How does a small protein grip a surface where greasy and charged groups lie side by side? The target, a bacterial capsular biosynthesis protein, poses this problem at a site where a helix runs beside a strand. The helix mixes hydrocarbon with acidic, amide and basic side chains, while the strand offers backbone groups for hydrogen bonding. A binder must cover the nonpolar patches without stranding polar groups away from water.

Target sequence: MQQQNSPKKTLVIDLDNTITIDDARPYSEKLPNTAVIEKMRLYKEKGYNIVIYTARRMRTFNNDEASIVANIADVTLQWLRKHNVPFDGLKFGKPYAENAFYVDDRCIRPNEFLELSEAAIFNLFDANSEDLCKMP

Starting binder, a 91-residue minibinder: QDEEEEARAALSEALSQALSELLEKKGSASVISIDEIFDAMKEYMKREAKKYAKEGKGKEAAERIFKAMVTFFPDKKKELEEFLKEILSSQ

Structure prediction before any mutation:
Amino acid sequence: MQQQNSPKKTLVIDLDNTITIDDARPYSEKLPNTAVIEKMRLYKEKGYNIVIYTARRMRTFNNDEASIVANIADVTLQWLRKHNVPFDGLKFGKPYAENAFYVDDRCIRPNEFLELSEAAIFNLFDANSEDLCKMP
Amino acid sequence: QDEEEEARAALSEALSQALSELLEKKGSASVISIDEIFDAMKEYMKREAKKYAKEGKGKEAAERIFKAMVTFFPDKKKELEEFLKEILSSQ
Repeated sequence: MQQQNSPKKTLVIDLDNTITIDDARPYSEKLPNTAVIEKMRLYKEKGYNIVIYTARRMRTFNNDEASIVANIADVTLQWLRKHNVPFDGLKFGKPYAENAFYVDDRCIRPNEFLELSEAAIFNLFDANSEDLCKMP
Repeated sequence: QDEEEEARAALSEALSQALSELLEKKGSASVISIDEIFDAMKEYMKREAKKYAKEGKGKEAAERIFKAMVTFFPDKKKELEEFLKEILSSQ
């Protein structure tokens, strides 16, 4: 019989303008957001599985994930290793559109990731669910 | 400086080949695991050693890729040394 521990928690985190400081630099030369990376290390120490999910080159390759991986995955992986970013997996193909934004009940912004504790983040998610359940 | 550039180019080549093999197995929509990249790069080193052994260059090919892998996975150096010995003993 499998002893059922708590499910392994997963952090799914964006790459550009979250782990990197997004500017005009080439992908290989992007500056790291060291505060975000340090916070990711804390979550890794807590036992989180960390998946980086990126929209890199989605615009360039018209959402063709195979072409994106063939063209940019090695540069992305080398950058992540160069800056000692803790991660377990990397996924390309995050949906992209100009002038778009995401809505999700399990999302926070990078500044919230930096400022809030793990417990406070989950309290945000729980409070949203409670509000919806109490609505007439 | 030139040696550092050659090492980076060798690493890029090895990574690209490992990623191509992973995509064939898993598809491009899959999460790319760092452990799977390590395993795929080891298989690439083995294949290249076999390929170039026919010309007496198997050791050179294996050692070139070994150096690239140690650069990318310095914490795996001991395991990679054992794997290189295994490859060369099968030549």

All structures and binding outcomes here come from computational prediction, not measurement.

At the start, the binder's first helix lies along the target helix from V69 to Q78. A binder loop follows the target strand around L90 and K91, and the second and third helices approach the target's F87, L77 and R81. Every swap is in the binder, and each round modifies the running best, initially this starting design.

## Round 1: S12T+I37K

In the S12T+I37K variant, predicted recognition of the target is far poorer. Binder S12 had hydrogen-bonded to target Q78, and I37 had rested on target L77. Threonine keeps a hydroxyl, whereas lysine brings charge to a hydrocarbon contact and is the likelier culprit. No reliable pose emerges to confirm this.

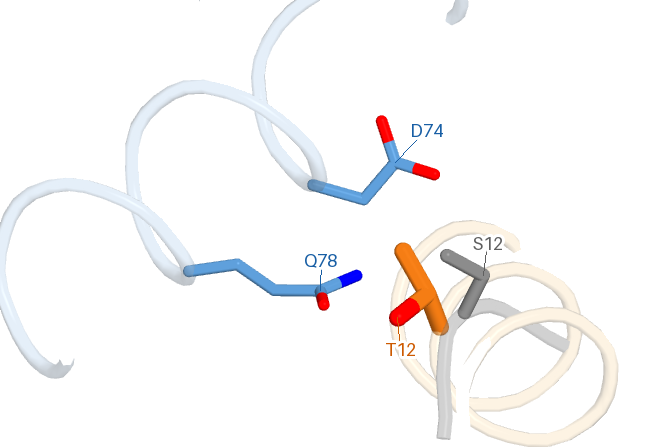
S12T laid onto the earlier pose near target D74 and Q78, with the old side chain gray, the new one orange and target residues blue. Here and below, any dashes link polar atoms that lie close in one sampled model; the description keeps to bonds found in a majority of the models.

## Round 2: L15V+L19Q

L15V+L19Q is predicted to make the binder hold the target far worse. The two first-helix leucines had together covered target A73, D74, L77 and Q78. The new placement is uncertain, but valine's shorter reach and glutamine's polar amide could each erode that nonpolar cover.

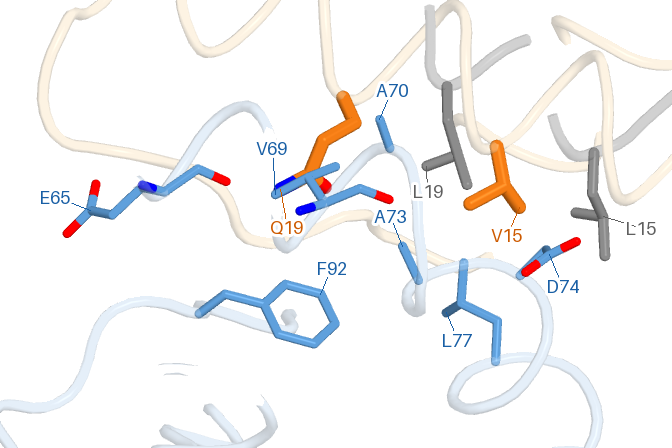
L19Q and L15V laid onto the earlier pose beside target V69, A73, D74 and L77.

## Round 3: S28A+I34S

Think of S28A+I34S as a downgrade to predicted binding. Binder S28 had leaned on target E65 and A66, while I34 touched F87 and shared a backbone hydrogen bond with D88. Serine could keep that bond but offers an aromatic ring little surface. Without a trustworthy pose, this remains an inference.

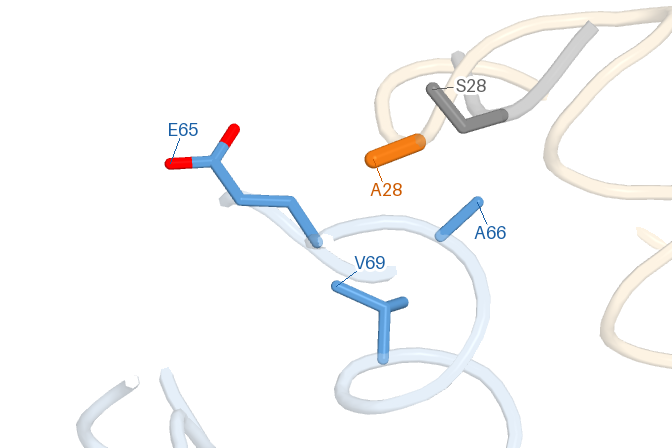
S28A beside target E65, A66 and V69.

## Round 4: S12D+I32R+I34K+F72M

Against the running best, S12D+I32R+I34K+F72M loses on predicted affinity, and its position is unresolved. Binder I32 and I34 had met the target's nonpolar V69, F92 and F87, so arginine and lysine probably suit these spots poorly. Methionine also removes the ring that lay against target L77, Q78 and R81, and aspartate adds charge near Q78.

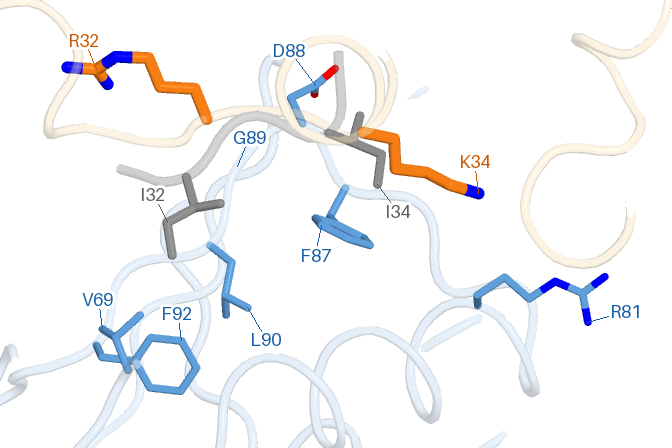
I32R and I34K laid onto the earlier pose near target V69, F87, L90 and F92.

## Round 5: L15Y+L23F+S30Q+S33D

With L15Y+L23F+S30Q+S33D, modelled recognition is much poorer, with no dependable docking. Rings replace the leucines that met target D74, Q78 and V69, and may crowd the two helices. The binder's serines had only grazed the target strand, though aspartate at 33 could be repelled by target D88.

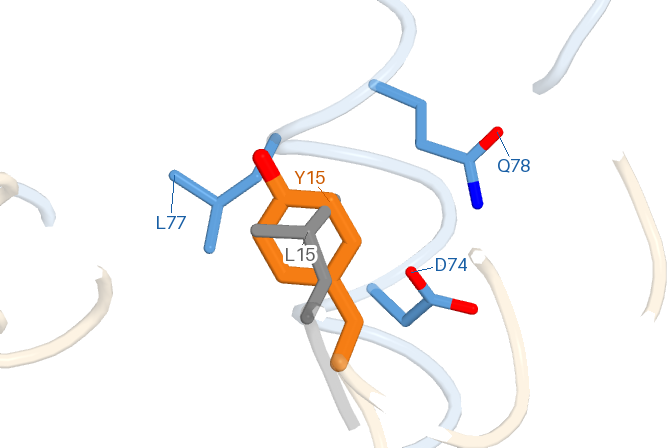
L15Y beside target D74, L77 and Q78.

## Round 6: S12Q+S28H+A29R+I32V

S12Q+S28H+A29R+I32V is expected to make the design bind worse. Binder A29 had bonded through its backbone to target K91, so arginine would bring like charges close. Valine trims the side chain touching target V69 and F92, while both serine sites gain bulk. The geometry is too uncertain to assign blame.

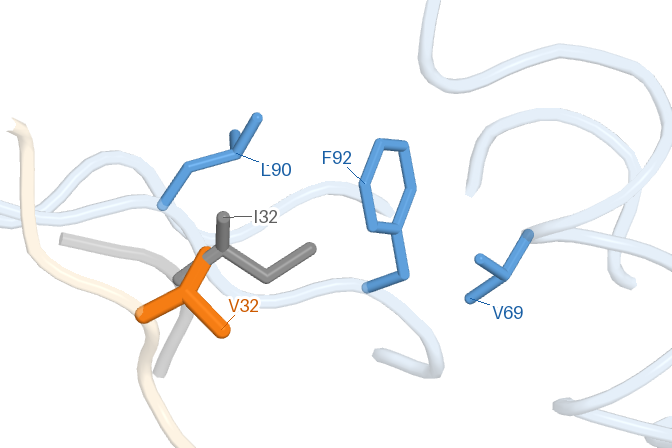
I32V beside target V69, L90 and F92.

## Round 7: S12N+S28W+A29Y+S30E

S12N+S28W+A29Y+S30E amounts to a downgrade in computed binding, and no clear arrangement forms. Asparagine could still hydrogen-bond to target Q78. The bigger change is in the binder loop, where three small residues near target E65 and K91 give way to two aromatics and a glutamate, perhaps more than the space accepts.

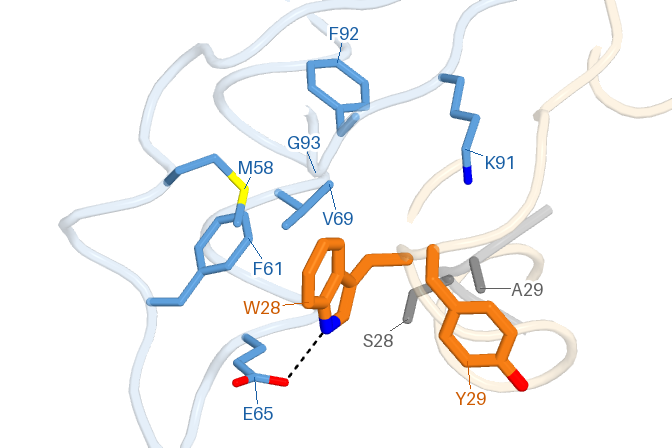
S28W and A29Y near target F61, E65, V69 and K91.

## Round 8: L19F+S28V+I32F+T71E

The L19F+S28V+I32F+T71E variant loses to the running best on predicted affinity. Binder L19 had covered target A73, D74 and L77, with I32 nearby on V69 and F92, so two new rings might compete for room. Valine removes a hydroxyl near target E65, and binder T71 had no lasting contact. An unsettled pose leaves the cause open.

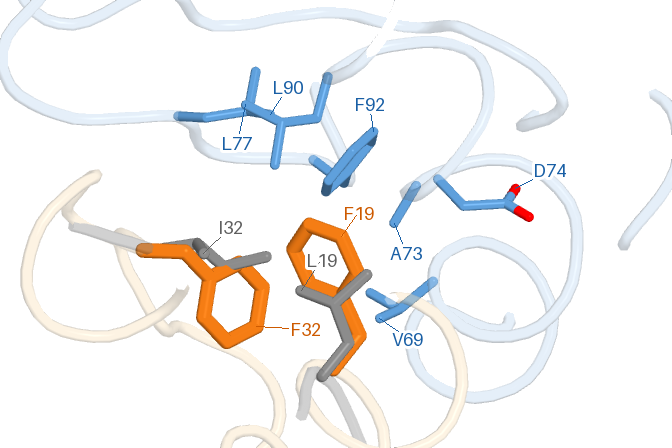
I32F and L19F among target V69, A73, L77, L90 and F92.

## Round 9: L15D+P74D

In the L15D+P74D variant, computed recognition is poorer. Binder L15 had lain against target D74 and Q78, so aspartate would both remove hydrocarbon and face another acid. The binder's P74 had only brushed target R81. An acid there might pair with the arginine, but no credible pose shows it.

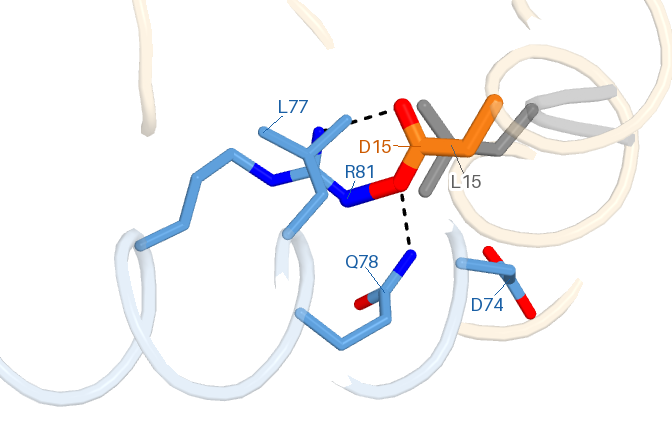
L15D near target D74, L77, Q78 and R81.

## Round 10: I32F+S33T+T71Y+F72E

I32F+S33T+T71Y+F72E makes the design bind far worse in the prediction, which finds no secure placement. Glutamate at binder position 72 could attract target R81, but gives up the ring covering L77 and Q78. Phenylalanine at 32 may also crowd target V69 and F92. Binder positions 33 and 71 had little contact to lose.

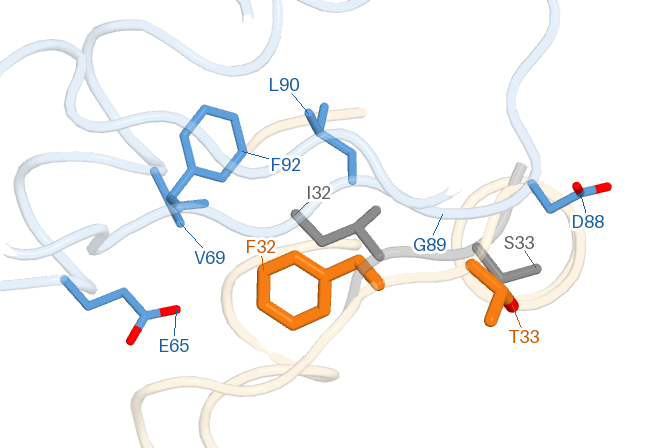
I32F and S33T near target V69, D88, L90 and F92.

## Round 11: L23G+A29V+V31L+S33Q

Think of L23G+A29V+V31L+S33Q as roughly neutral for predicted binding. Binder G23 no longer reaches target V69, and V29 lacks the backbone bond to K91. Binder S28 and I37 also lose their packing. In return, binder L31 trades target V51 for L90, which I32 now presses against too, while Q33 stays peripheral. Closer packing on the strand may offset the losses. The starting design remains the running best.

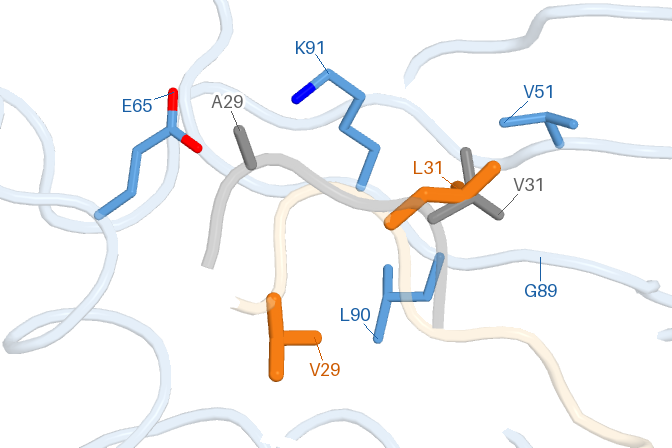
V31L and A29V near target V51, E65, G89, L90 and K91.

## Round 12: S12V+I32F

Against the running best, S12V+I32F loses on modelled affinity. Valine cannot make serine's hydrogen bond to target Q78, and phenylalanine may be too broad for isoleucine's place by target V69 and F92. All three variants with I32F have fared worse, but none isolates it or yields a firm pose.

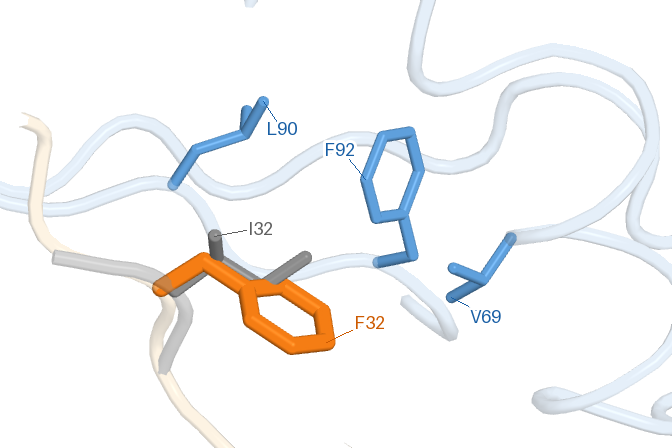
I32F beside target V69, L90 and F92.

## Round 13: L11M+I37P

For L11M+I37P, predicted recognition is far poorer, and the complex is ill defined. Methionine is a mild substitute for the leucine on target Q78. Proline lacks a backbone NH and may distort the binder's second helix where I37 met target L77, making it the stronger suspect.

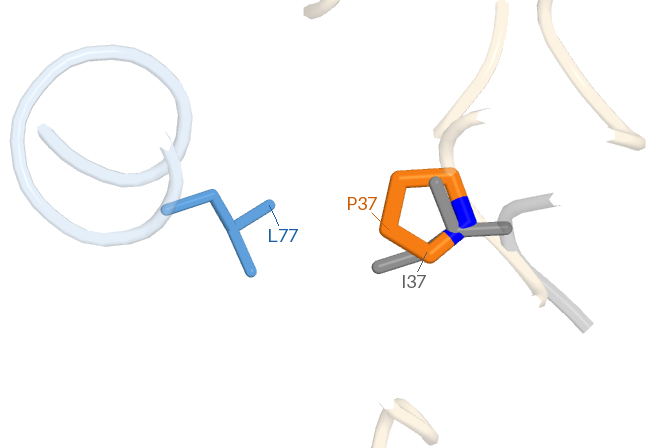
I37P beside target L77.

## Round 14: S16G+L19Q+I32A+F72E

S16G+L19Q+I32A+F72E is computed to make the design bind far worse. Glycine removes the hydroxyl bonded to target D74. The other swaps strip nonpolar surface from binder positions that covered target V69, A73, L77 and F92. No convincing pose results, plausibly because so much packing goes at once.

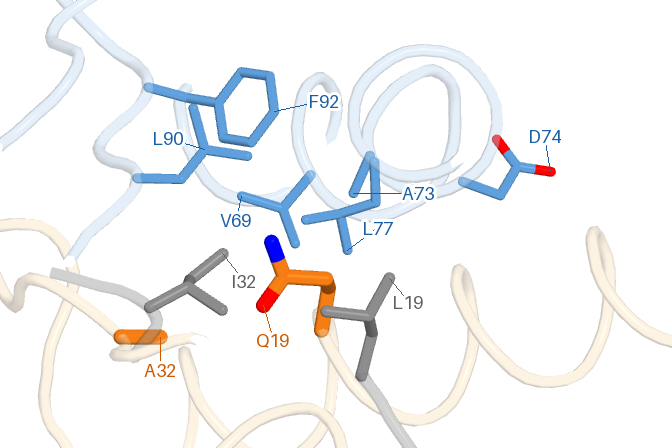
L19Q and I32A near target V69, A73, L77, L90 and F92.

## Round 15: L11W+L15R+S28T+I37R

L11W+L15R+S28T+I37R is a large downgrade to expected binding. Arginine at binder position 15 might pair with target D74, but it and R37 put charges where hydrocarbon had lain against the target helix. Tryptophan adds bulk by target Q78, and threonine a methyl by E65. Where the variant sits is unclear, so these costs are conjectural.

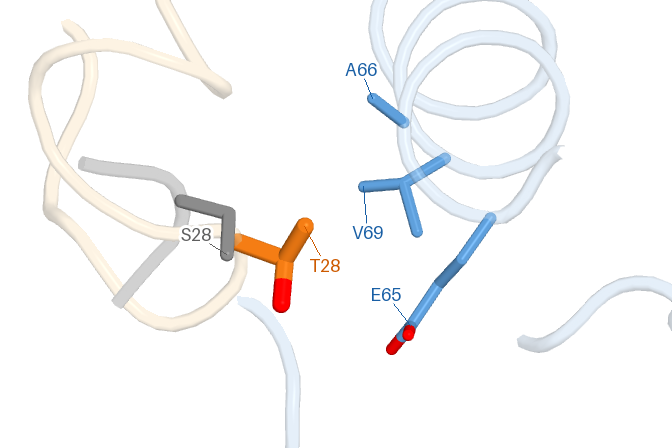
S28T beside target E65, A66 and V69.

## Round 16: L19F+A29G

Against the running best, L19F+A29G wins on predicted affinity by a wide margin. Binder F19 keeps target A73 and L77, leaves D74, and reaches V69, L90 and F92, spanning helix and strand. Binder G29 keeps the backbone bond to target K91 and adds one to E65. Nearby, binder S28 exchanges its packing for a hydrogen bond to E65, L23 reaches that glutamate, and I32 withdraws from target F92.

The ring seems to fill a nonpolar hollow, while glycine may free the loop to settle around the glutamate. Neither swap earns the credit alone. L19F also appeared in round 8, where a second ring at 32 may have obstructed it. Both swaps are carried forward.

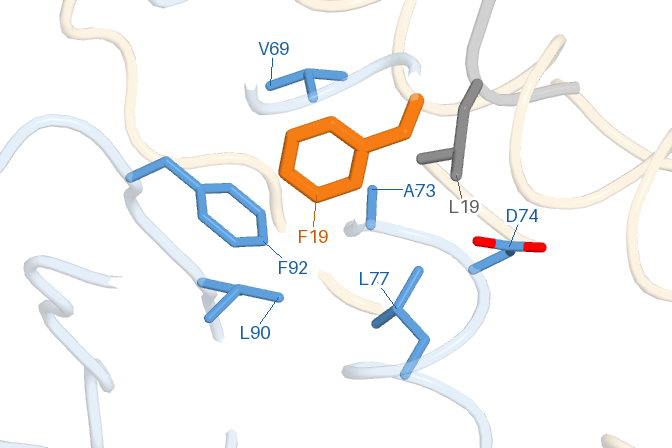
L19F among target V69, A73, L77, L90 and F92.

## Round 17: L15N+S28T+I34L+F72Y

In the L15N+S28T+I34L+F72Y variant, modelled recognition is poorer than in the new running best. Binder L15 had come to cover target D74, L77 and Q78, but asparagine retains only D74. Binder Y72 also loses L77, and T28 touches E65 without hydrogen-bonding. Binder L34 keeps its contacts and adds target R81. Uncovering L77 and losing the bond to E65 probably outweigh that addition.

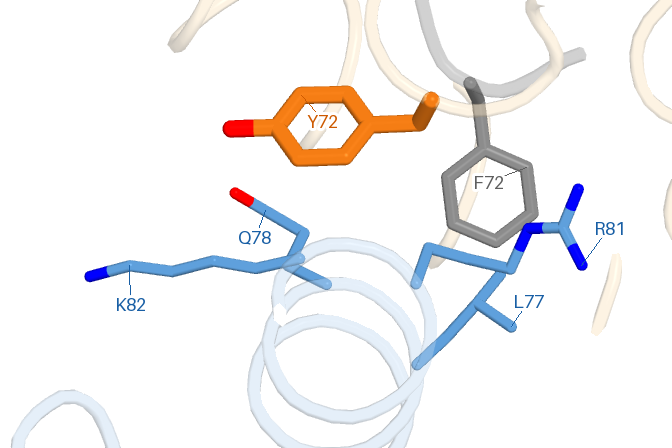
F72Y near target L77, Q78, R81 and K82.

## Round 18: S28A+V31I+I32Y+I37Q

S28A+V31I+I32Y+I37Q is predicted to make the design bind far worse, with no well-defined pose. Alanine cannot hydrogen-bond to target E65 through its side chain, and glutamine puts an amide against target L77. Tyrosine at binder position 32 may collide with the binder's own F19 or disturb backbone pairing with target L90. V31I, by target V51, is chemically the gentlest change.

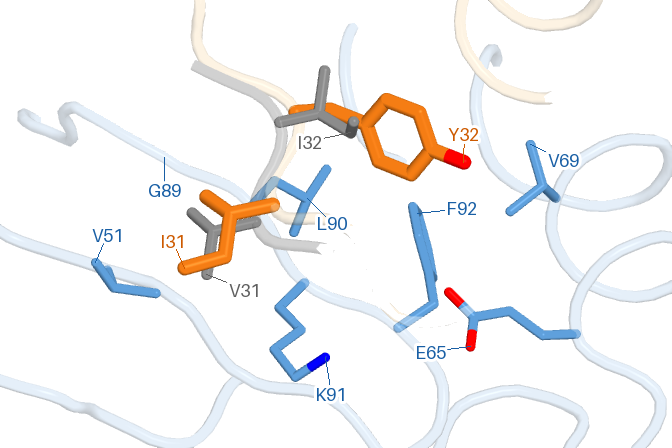
V31I and I32Y near target V51, V69, L90, K91 and F92.

## Round 19: S20A+L22A+I34L+I37L

Think of S20A+L22A+I34L+I37L as an upgrade to predicted binding. Binder L34 and L37 keep the isoleucines' contacts with target F87, D88 and L77. Binder A20 only skims target V69, and A22 has no consistent contact. Binder S12 gains packing on target D74, while F19 leaves L77, L23 leaves V69, and binder D75 loses a salt bridge to target R81.

These contacts do not explain the gain. Alanine and leucine favor helices more than serine and isoleucine do, so a steadier binder fold is one possibility. All four swaps are kept.

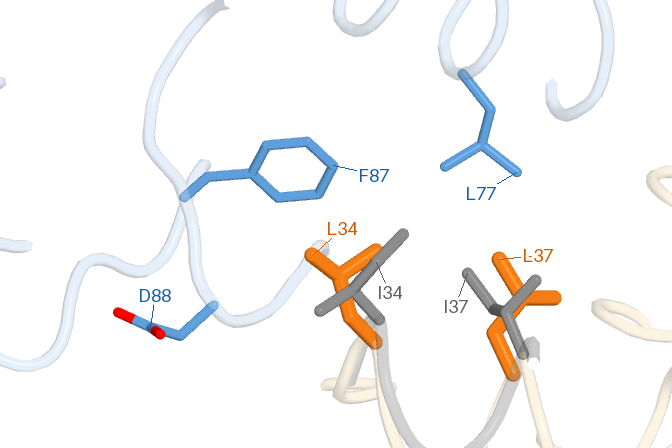
I34L and I37L beside target L77, F87 and D88.

## What the site asks of a binder

The best design overall carries L19F+S20A+L22A+A29G+I34L+I37L. Its interface is confidently modelled, and its predicted binding is far better than the starting design's.

Final sequence: QDEEEEARAALSEALSQAFAEALEKKGSGSVISLDELFDAMKEYMKREAKKYAKEGKGKEAAERIFKAMVTFFPDKKKELEEFLKEILSSQ

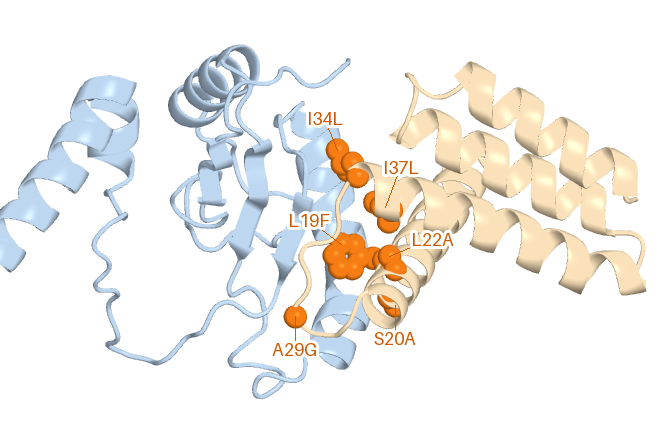
The whole final complex, with the target pale blue, the binder pale orange and side chains that differ from the start as orange spheres.

The predictions favor nonpolar cover from the target's helix to its strand. Phenylalanine at binder position 19 spans target V69, A73, L90 and F92. Binder L15, L37 and F72 surround target L77, with L11 on Q78 and L34 on F87.

Along the strand, they favor backbone pairing, from binder G29 to target K91, I32 to L90 and L34 to D88, with binder V31 resting against V51. Small residues suit the polar rim, where binder G29 also bonds to target E65 and S12 now bonds to target D74.

The predictions disfavor charged or polar side chains at binder positions 15, 19, 34 and 37, an aromatic ring at 32, loss of the ring at 72, and proline in the second helix. Because every swap was tried alongside others, these preferences are inferences from combinations.